Researcher: A glutamate juts from a helix of the target, a bacterial HepT-like domain-containing protein, toward the CDR1 and CDR2 loops of a nanobody.

Target: MNVERLREEIEFGLSNLDRIYSHILTFKDADVDRQILQSALSYECIGYFNAIEHLIIRFLKNMGKPVPTGPASHRDALHLFKNVLKEQGIDSAEDVMRFIEEMMAFRHVATKIYGFLLDWNKLKAIVEEVGTMHPLTKELFTRLLVTLS

Starting nanobody: QVQLQESGGGLVQAGGSLRLSCAASEHTSNIFAVGWFRQAPGKEREFVAAIYLALGSTYYADSVKGRFTISRDNAKRTQYLQMSSLKPEDTAVYYCAALGPSRVLFREEDFAYWGQGTQVTVSS

The predicted pose of the binder on its target:
Amino acid sequence: MNVERLREEIEFGLSNLDRIYSHILTFKDADVDRQILQSALSYECIGYFNAIEHLIIRFLKNMGKPVPTGPASHRDALHLFKNVLKEQGIDSAEDVMRFIEEMMAFRHVATKIYGFLLDWNKLKAIVEEVGTMHPLTKELFTRLLVTLS
Amino acid sequence: QVQLQESGGGLVQAGGSLRLSCAASEHTSNIFAVGWFRQAPGKEREFVAAIYLALGSTYYADSVKGRFTISRDNAKRTQYLQMSSLKPEDTAVYYCAALGPSRVLFREEDFAYWGQGTQVTVSS
Repeated sequence: MNVERLREEIEFGLSNLDRIYSHILTFKDADVDRQILQSALSYECIGYFNAIEHLIIRFLKNMGKPVPTGPASHRDALHLFKNVLKEQGIDSAEDVMRFIEEMMAFRHVATKIYGFLLDWNKLKAIVEEVGTMHPLTKELFTRLLVTLS
Repeated sequence: QVQLQESGGGLVQAGGSLRLSCAASEHTSNIFAVGWFRQAPGKEREFVAAIYLALGSTYYADSVKGRFTISRDNAKRTQYLQMSSLKPEDTAVYYCAALGPSRVLFREEDFAYWGQGTQVTVSS
């Protein structure tokens, strides 16, 4: 495993995650029409999960783990990542992993189901949870990198 | 701009204790982890300790592990280094530092914000 290359990839991925987080914080308080706000926040929240998954994939690849493919690839990647965290002795990860699973579920709904099923109150709850969980999510990825270094 | 201010340095006898404080000028999501470096005369600046602000996970240089404890008070935007069982070789200027955005290791170049330093002198 090339730890220096992994470090560079994780730093880049975290910078992208921070950028999306900053957009969410800015957009949630914008004085614009609700339909515009809902579209912008939904897009950013989908991107937020995608950025998390890219970070997970970078760890799995650099650790020589098989990267899941197929219809359940997102769920399988999260499952494998949970096992990696346990193997590396990373504790206090349960709340972050539950948050990531919730973001995955939101993305699934937001990308595959008719728009009338996308609930504004659900989106607001997701946005609020991103606000709370972002620093803990970053810490989890950073702790794993430090452990592997 | 984040500005860091150390306090609590001074002269102490070997075996004694001292607590350093570092206050940040603003509360910002851009500060993810904070820590301490030290520089003895004629030596390179070296890592001492760091703490992540969210969960409070801590890391220590081997030379201070078991003797120093880093902690934080997020409400006061302040972090602390409790130094115990001090030795003459702990004599140095101690610098408070904050990790740059999206940085993930505790190398000197990863820290974007620095205090002015506070002198710690441990006498025999």

Modeller: Every structure and outcome here is a model's prediction, plausible but unconfirmed by measurement. Numbering is sequential along each chain, without an antibody scheme.

Researcher: In the nanobody's CDR3, Val104 rests against the target's Arg7, Glu11 and Leu145. What does Val104Leu do?

Modeller: Predicted binding is much weaker, and no reliable pose emerges. The longer leucine may not fit between the target's helices.

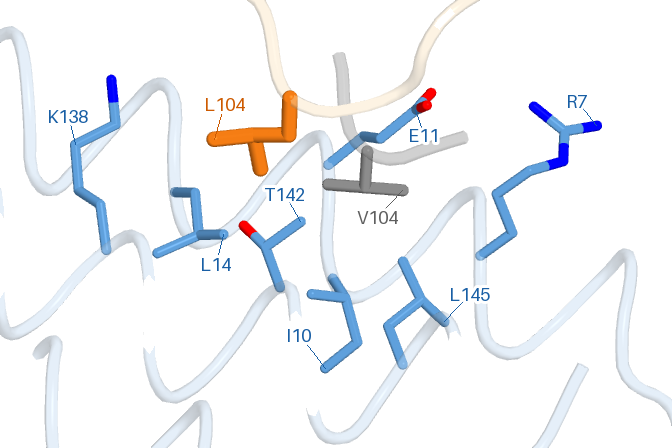
Val104Leu, with the old side chain gray, the new one orange, and target residues, including Arg7, Glu11 and Leu145, blue. Here and below, any dashes link polar atoms that lie close in one sampled model; some don't hold up in repeat predictions, and the text doesn't count them.

Researcher: Tyr52 in CDR2 touches the target's Glu139, Thr142 and Arg143. What about Tyr52His?

Modeller: That variant is far inferior by the score and cannot be placed confidently. A smaller, more polar ring probably covers this surface poorly.

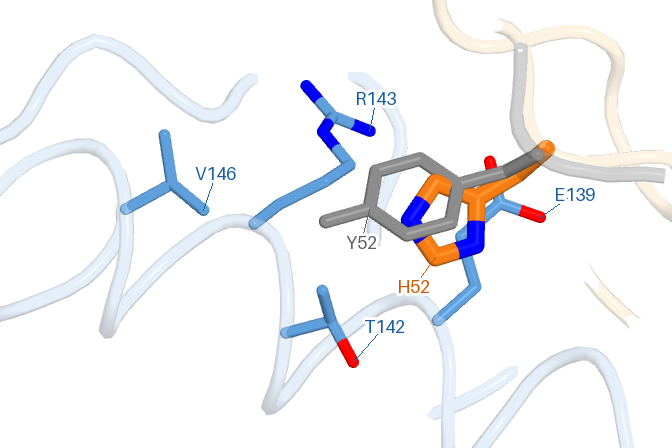
Tyr52His beside target Glu139, Thr142 and Arg143.

Researcher: And Val104Met, replacing the valine that meets target Arg7, Glu11 and Leu145?

Modeller: It is much less likely to bind, by the model, and its pose is uncertain. Like the leucine result, this suggests room for only a compact side chain.

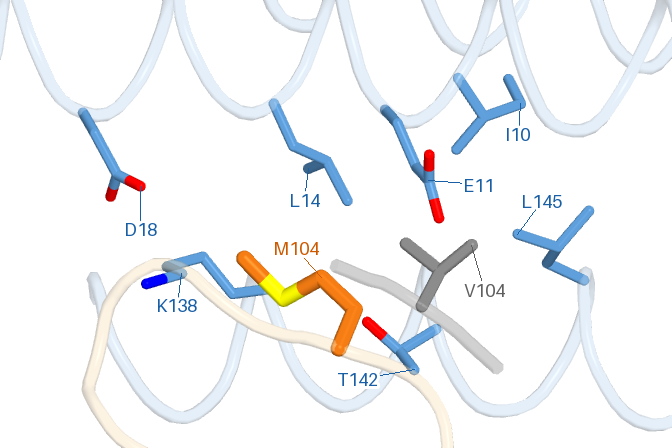
Val104Met near target Glu11, Leu14 and Leu145.

Researcher: Ser57 in CDR2 hydrogen-bonds to the target's Glu139. How does Ser57Asp fare?

Modeller: It is predicted to improve binding and becomes the current lead. Asp57 forms a salt bridge with target Arg143 and a backbone hydrogen bond with Glu139. These apparently outweigh the nearby negative charge of Glu139 and the lost contacts of binder Tyr52 with Arg143 and binder Val104 with target Leu145.

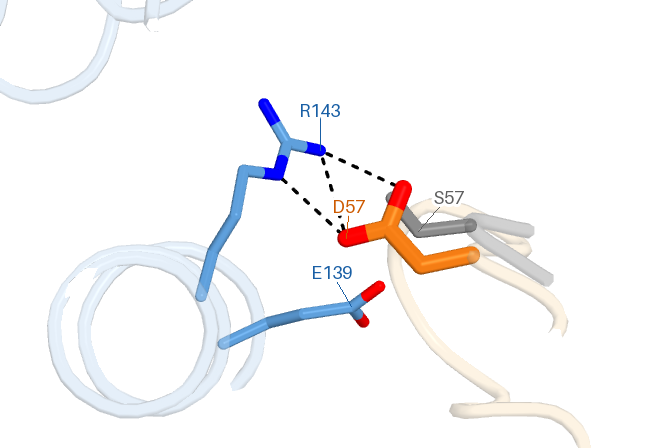
Ser57Asp with target Glu139 and Arg143.

Researcher: Arg103 in CDR3 has a salt bridge to target Glu11. What happens with Arg103Gly?

Modeller: This is far inferior to the current lead by the score, with no dependable pose. In this sequence, the loop may have nothing to compensate for losing the bridge.

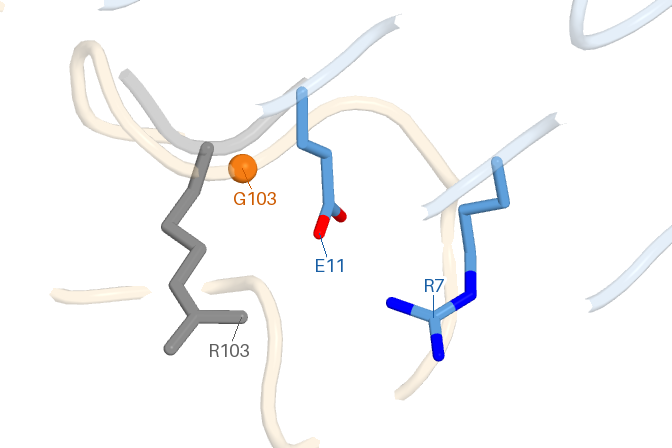
Arg103Gly with target Arg7 and Glu11.

Researcher: Leu55 in CDR2 lies against target Leu136 and Glu139, with a backbone hydrogen bond to the latter. What of Leu55Val?

Modeller: The change is predicted to impair binding severely, leaving the placement unclear. Valine is shorter and branches nearer the backbone, so it may miss Leu136 or distort the turn.

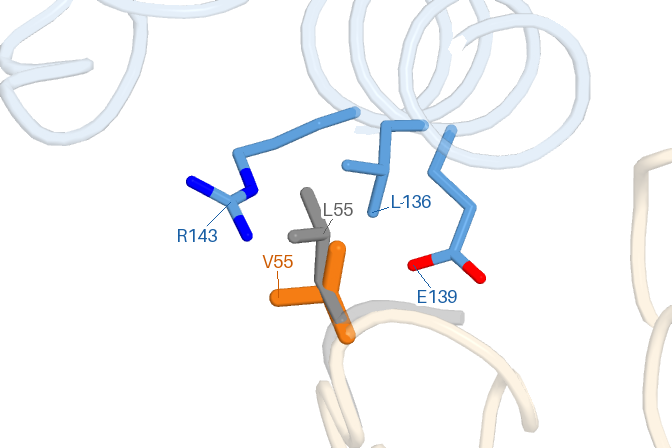
Leu55Val near target Leu136, Glu139 and Arg143.

Researcher: Phe111 in CDR3 makes no lasting contact with the target. Does Phe111Ile matter?

Modeller: Predicted binding is stronger, so it joins Ser57Asp in the current lead. Ile111 also stays off the target, but binder Pro101 gains a backbone hydrogen bond to target Lys138, and binder Asp57 settles against target Glu139 and Arg143. Binder Ser102 lets go of target Ser15 and Asp18. The effect seems indirect, perhaps a repositioning of CDR3.

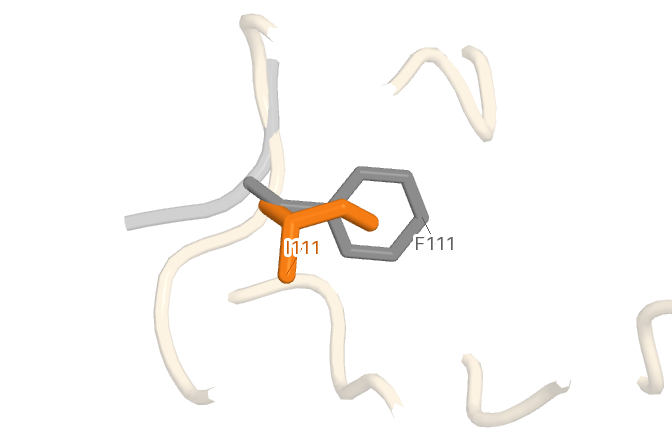
Phe111Ile, with no target residue close enough to draw.

Researcher: What about Asp57Glu, where the binder's aspartate engages both Glu139 and Arg143 of the target?

Modeller: By the model, it is far less likely to bind. The salt bridge and backbone hydrogen bond survive, but packing against Glu139 goes. The extra carbon may spoil a close fit, so charge alone seems insufficient.

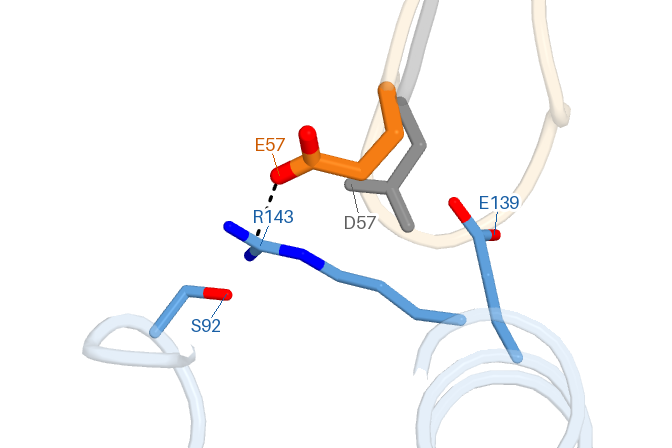
Asp57Glu with target Ser92, Glu139 and Arg143.

Researcher: And Leu55Thr, at the leucine covering target Leu136 and Glu139?

Modeller: Predicted binding is much weaker, without a trustworthy pose. Threonine shares valine's short, branched shape and adds polarity, which suggests that leucine's hydrophobic reach matters.

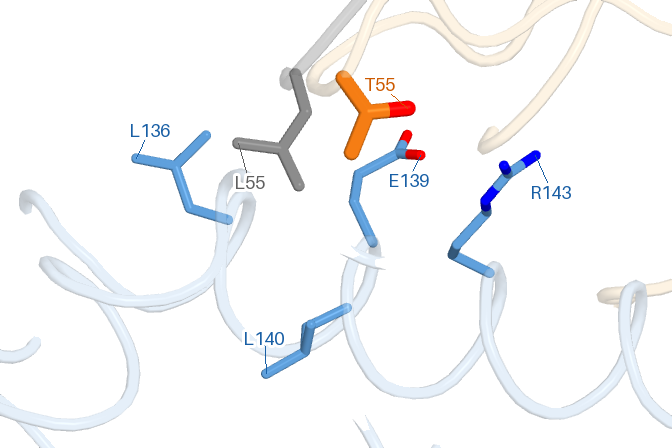
Leu55Thr near target Leu136, Glu139 and Leu140.

Researcher: Gly56 in CDR2 has a backbone hydrogen bond to target Glu139. What does Gly56Asp do?

Modeller: It is inferior by the score. Asp56 loses that bond and only grazes Glu139, plausibly because the two carboxylates repel.

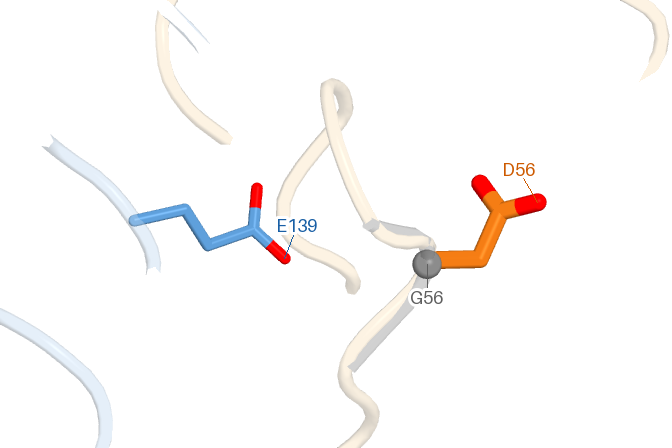
Gly56Asp beside target Glu139.

Researcher: Asp57Tyr replaces the binder's link to target Glu139 and Arg143 with an aromatic ring. What follows?

Modeller: It is predicted to impair binding greatly, and the model settles on no convincing arrangement. Tyrosine cannot form the salt bridge and may be too bulky.

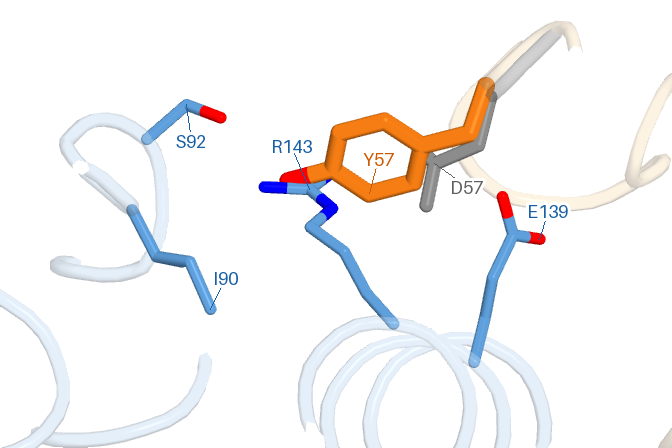
Asp57Tyr laid onto the earlier design's pose, near target Ile90, Ser92, Glu139 and Arg143.

Researcher: Binder Tyr52 now contacts target Glu139 and Thr142. How about Tyr52Phe, which removes its hydroxyl?

Modeller: By the score it is far inferior. The ring keeps both contacts, but others rearrange. Among the shifts, binder Pro101 loses its bond to target Lys138 and binder Val104 leaves target Leu14, while binder Ser102 regains target Ser15 and Asp18. The hydroxyl may help set the pose, though the contacts do not show how.

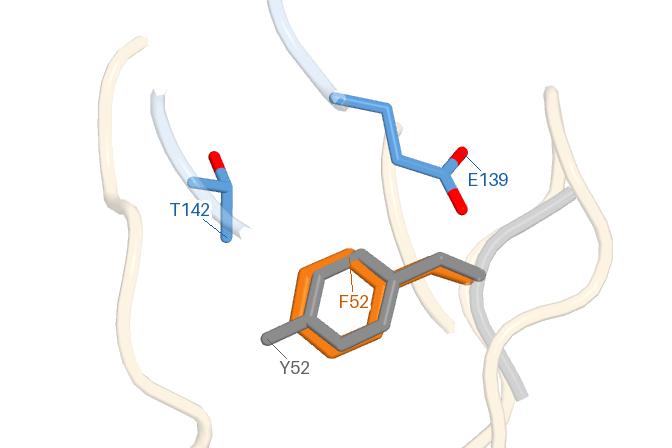
Tyr52Phe with target Glu139 and Thr142.

Researcher: Arg107 in CDR3 leans on the target's Arg7, another positive charge. What does Arg107Tyr give?

Modeller: Much weaker predicted binding. Tyrosine still touches Arg7, and binder Asp110 gains a salt bridge to that arginine. This looks favorable, so the contacts leave the result unexplained.

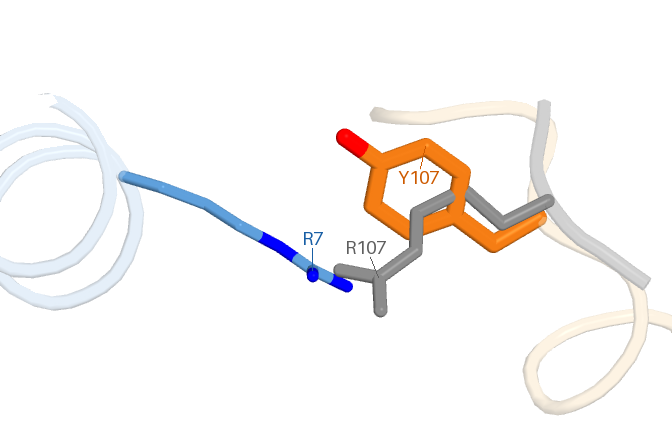
Arg107Tyr beside target Arg7.

Researcher: What about Gly56Arg, at the glycine whose backbone bonds to target Glu139?

Modeller: Predicted binding is about the same, and the change is not kept. The backbone bond persists without a new salt bridge. Binder Leu55 reaches target Leu140, perhaps offsetting the packing lost between binder Asp57 and Glu139 and between binder Val104 and target Leu14.

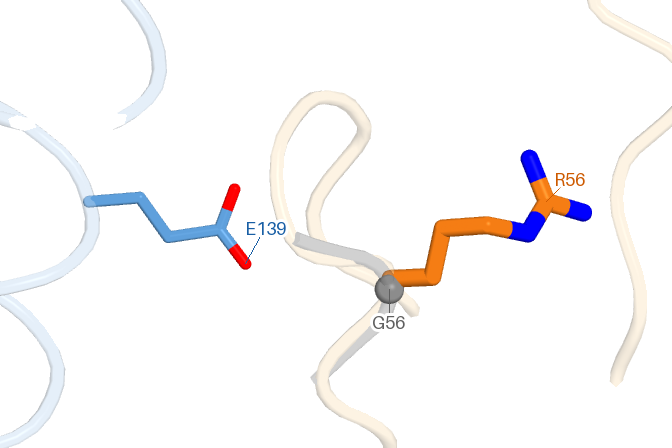
Gly56Arg beside target Glu139.

Researcher: And Gly56Ser, at that same backbone contact?

Modeller: It is roughly level with the current lead by the score, so glycine stays. Serine also preserves the bond to target Glu139, which seems to matter more here than side-chain size.

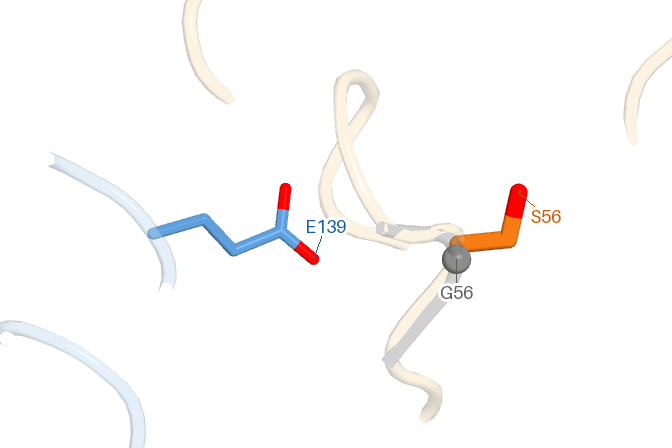
Gly56Ser beside target Glu139.

Researcher: Binder Arg103 pairs with target Glu11 and sits near the like-charged target Arg7. What does Arg103Gly do with Ile111 present?

Modeller: Now it is predicted to improve binding, and the variant becomes the current lead. Gly103 makes a backbone hydrogen bond to target Lys138. Binder Leu55 gains contact with target Leu140, while binder Phe32 leaves target Thr142. Only Phe111Ile separates this from the earlier Arg103Gly variant. It may position the loop so that glycine's flexibility and the removal of a charge near Arg7 become useful.

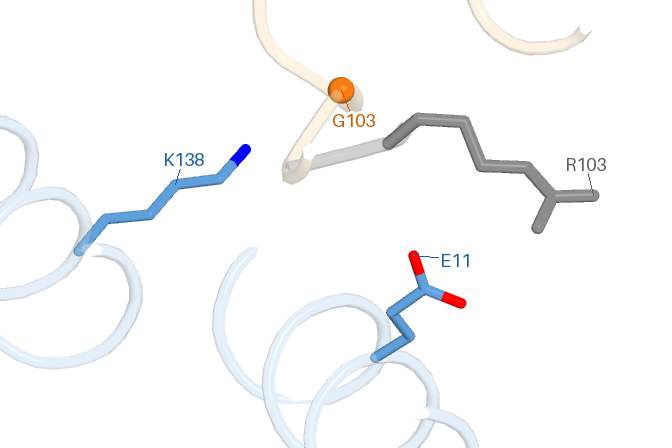
Arg103Gly with target Glu11 and Lys138.

Researcher: What of Asp57Met, at the aspartate that touches target Glu139 and pairs with target Arg143?

Modeller: The model makes it much less likely to bind. Methionine touches both residues and keeps the backbone bond, and binder Tyr59 gains contact with Arg143. The salt bridge is gone, however, and packing apparently cannot replace it.

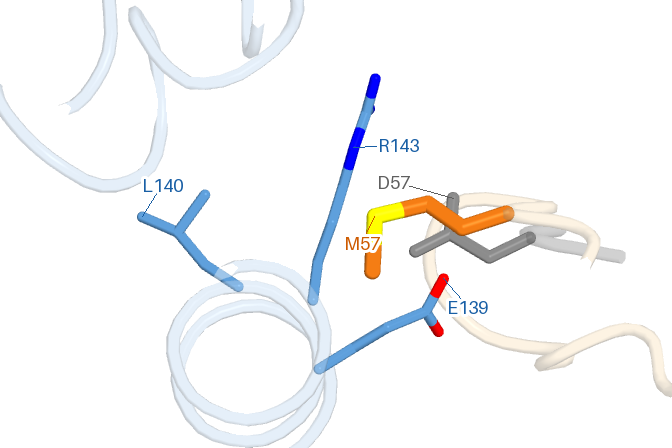
Asp57Met near target Glu139, Leu140 and Arg143.

Researcher: Which design is best overall?

Modeller: The one carrying Ser57Asp, Phe111Ile and Arg103Gly, which is far superior to the start by the score and has a confidently predicted interface.

Final nanobody: QVQLQESGGGLVQAGGSLRLSCAASEHTSNIFAVGWFRQAPGKEREFVAAIYLALGDTYYADSVKGRFTISRDNAKRTQYLQMSSLKPEDTAVYYCAALGPSGVLFREEDIAYWGQGTQVTVSS

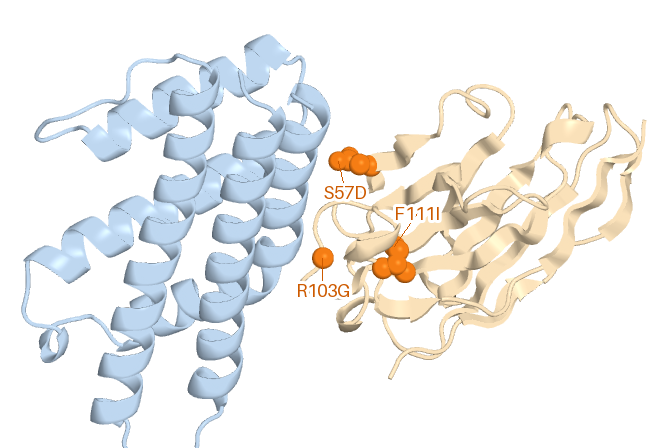
The final complex, with the target pale blue, the binder pale orange and the changed side chains as orange spheres.

Researcher: So what does this target want from a binder?

Modeller: The predictions favor a CDR2 turn that holds target Glu139 through backbone hydrogen bonds from binder positions 54 to 57. Around it they favor tyrosine at 52, leucine at 55 against target Leu136 and Leu140, and a short acid, aspartate, at 57 for target Arg143. Position 56 accepts glycine, serine or arginine, but aspartate is disfavored.

In CDR3 they favor a compact valine at 104, with binder Leu105 alongside against target Arg7 and Leu145, and backbone bonds from 101 and 103 to target Lys138. Glycine at 103 is favored with isoleucine at 111 but not with phenylalanine there, so a rejected change can deserve another look once its loop has changed. The predictions argue against longer side chains at 104, short branched ones at 55, even close substitutes at 52 and 57, and replacing binder Arg107 merely because its charge looks misplaced.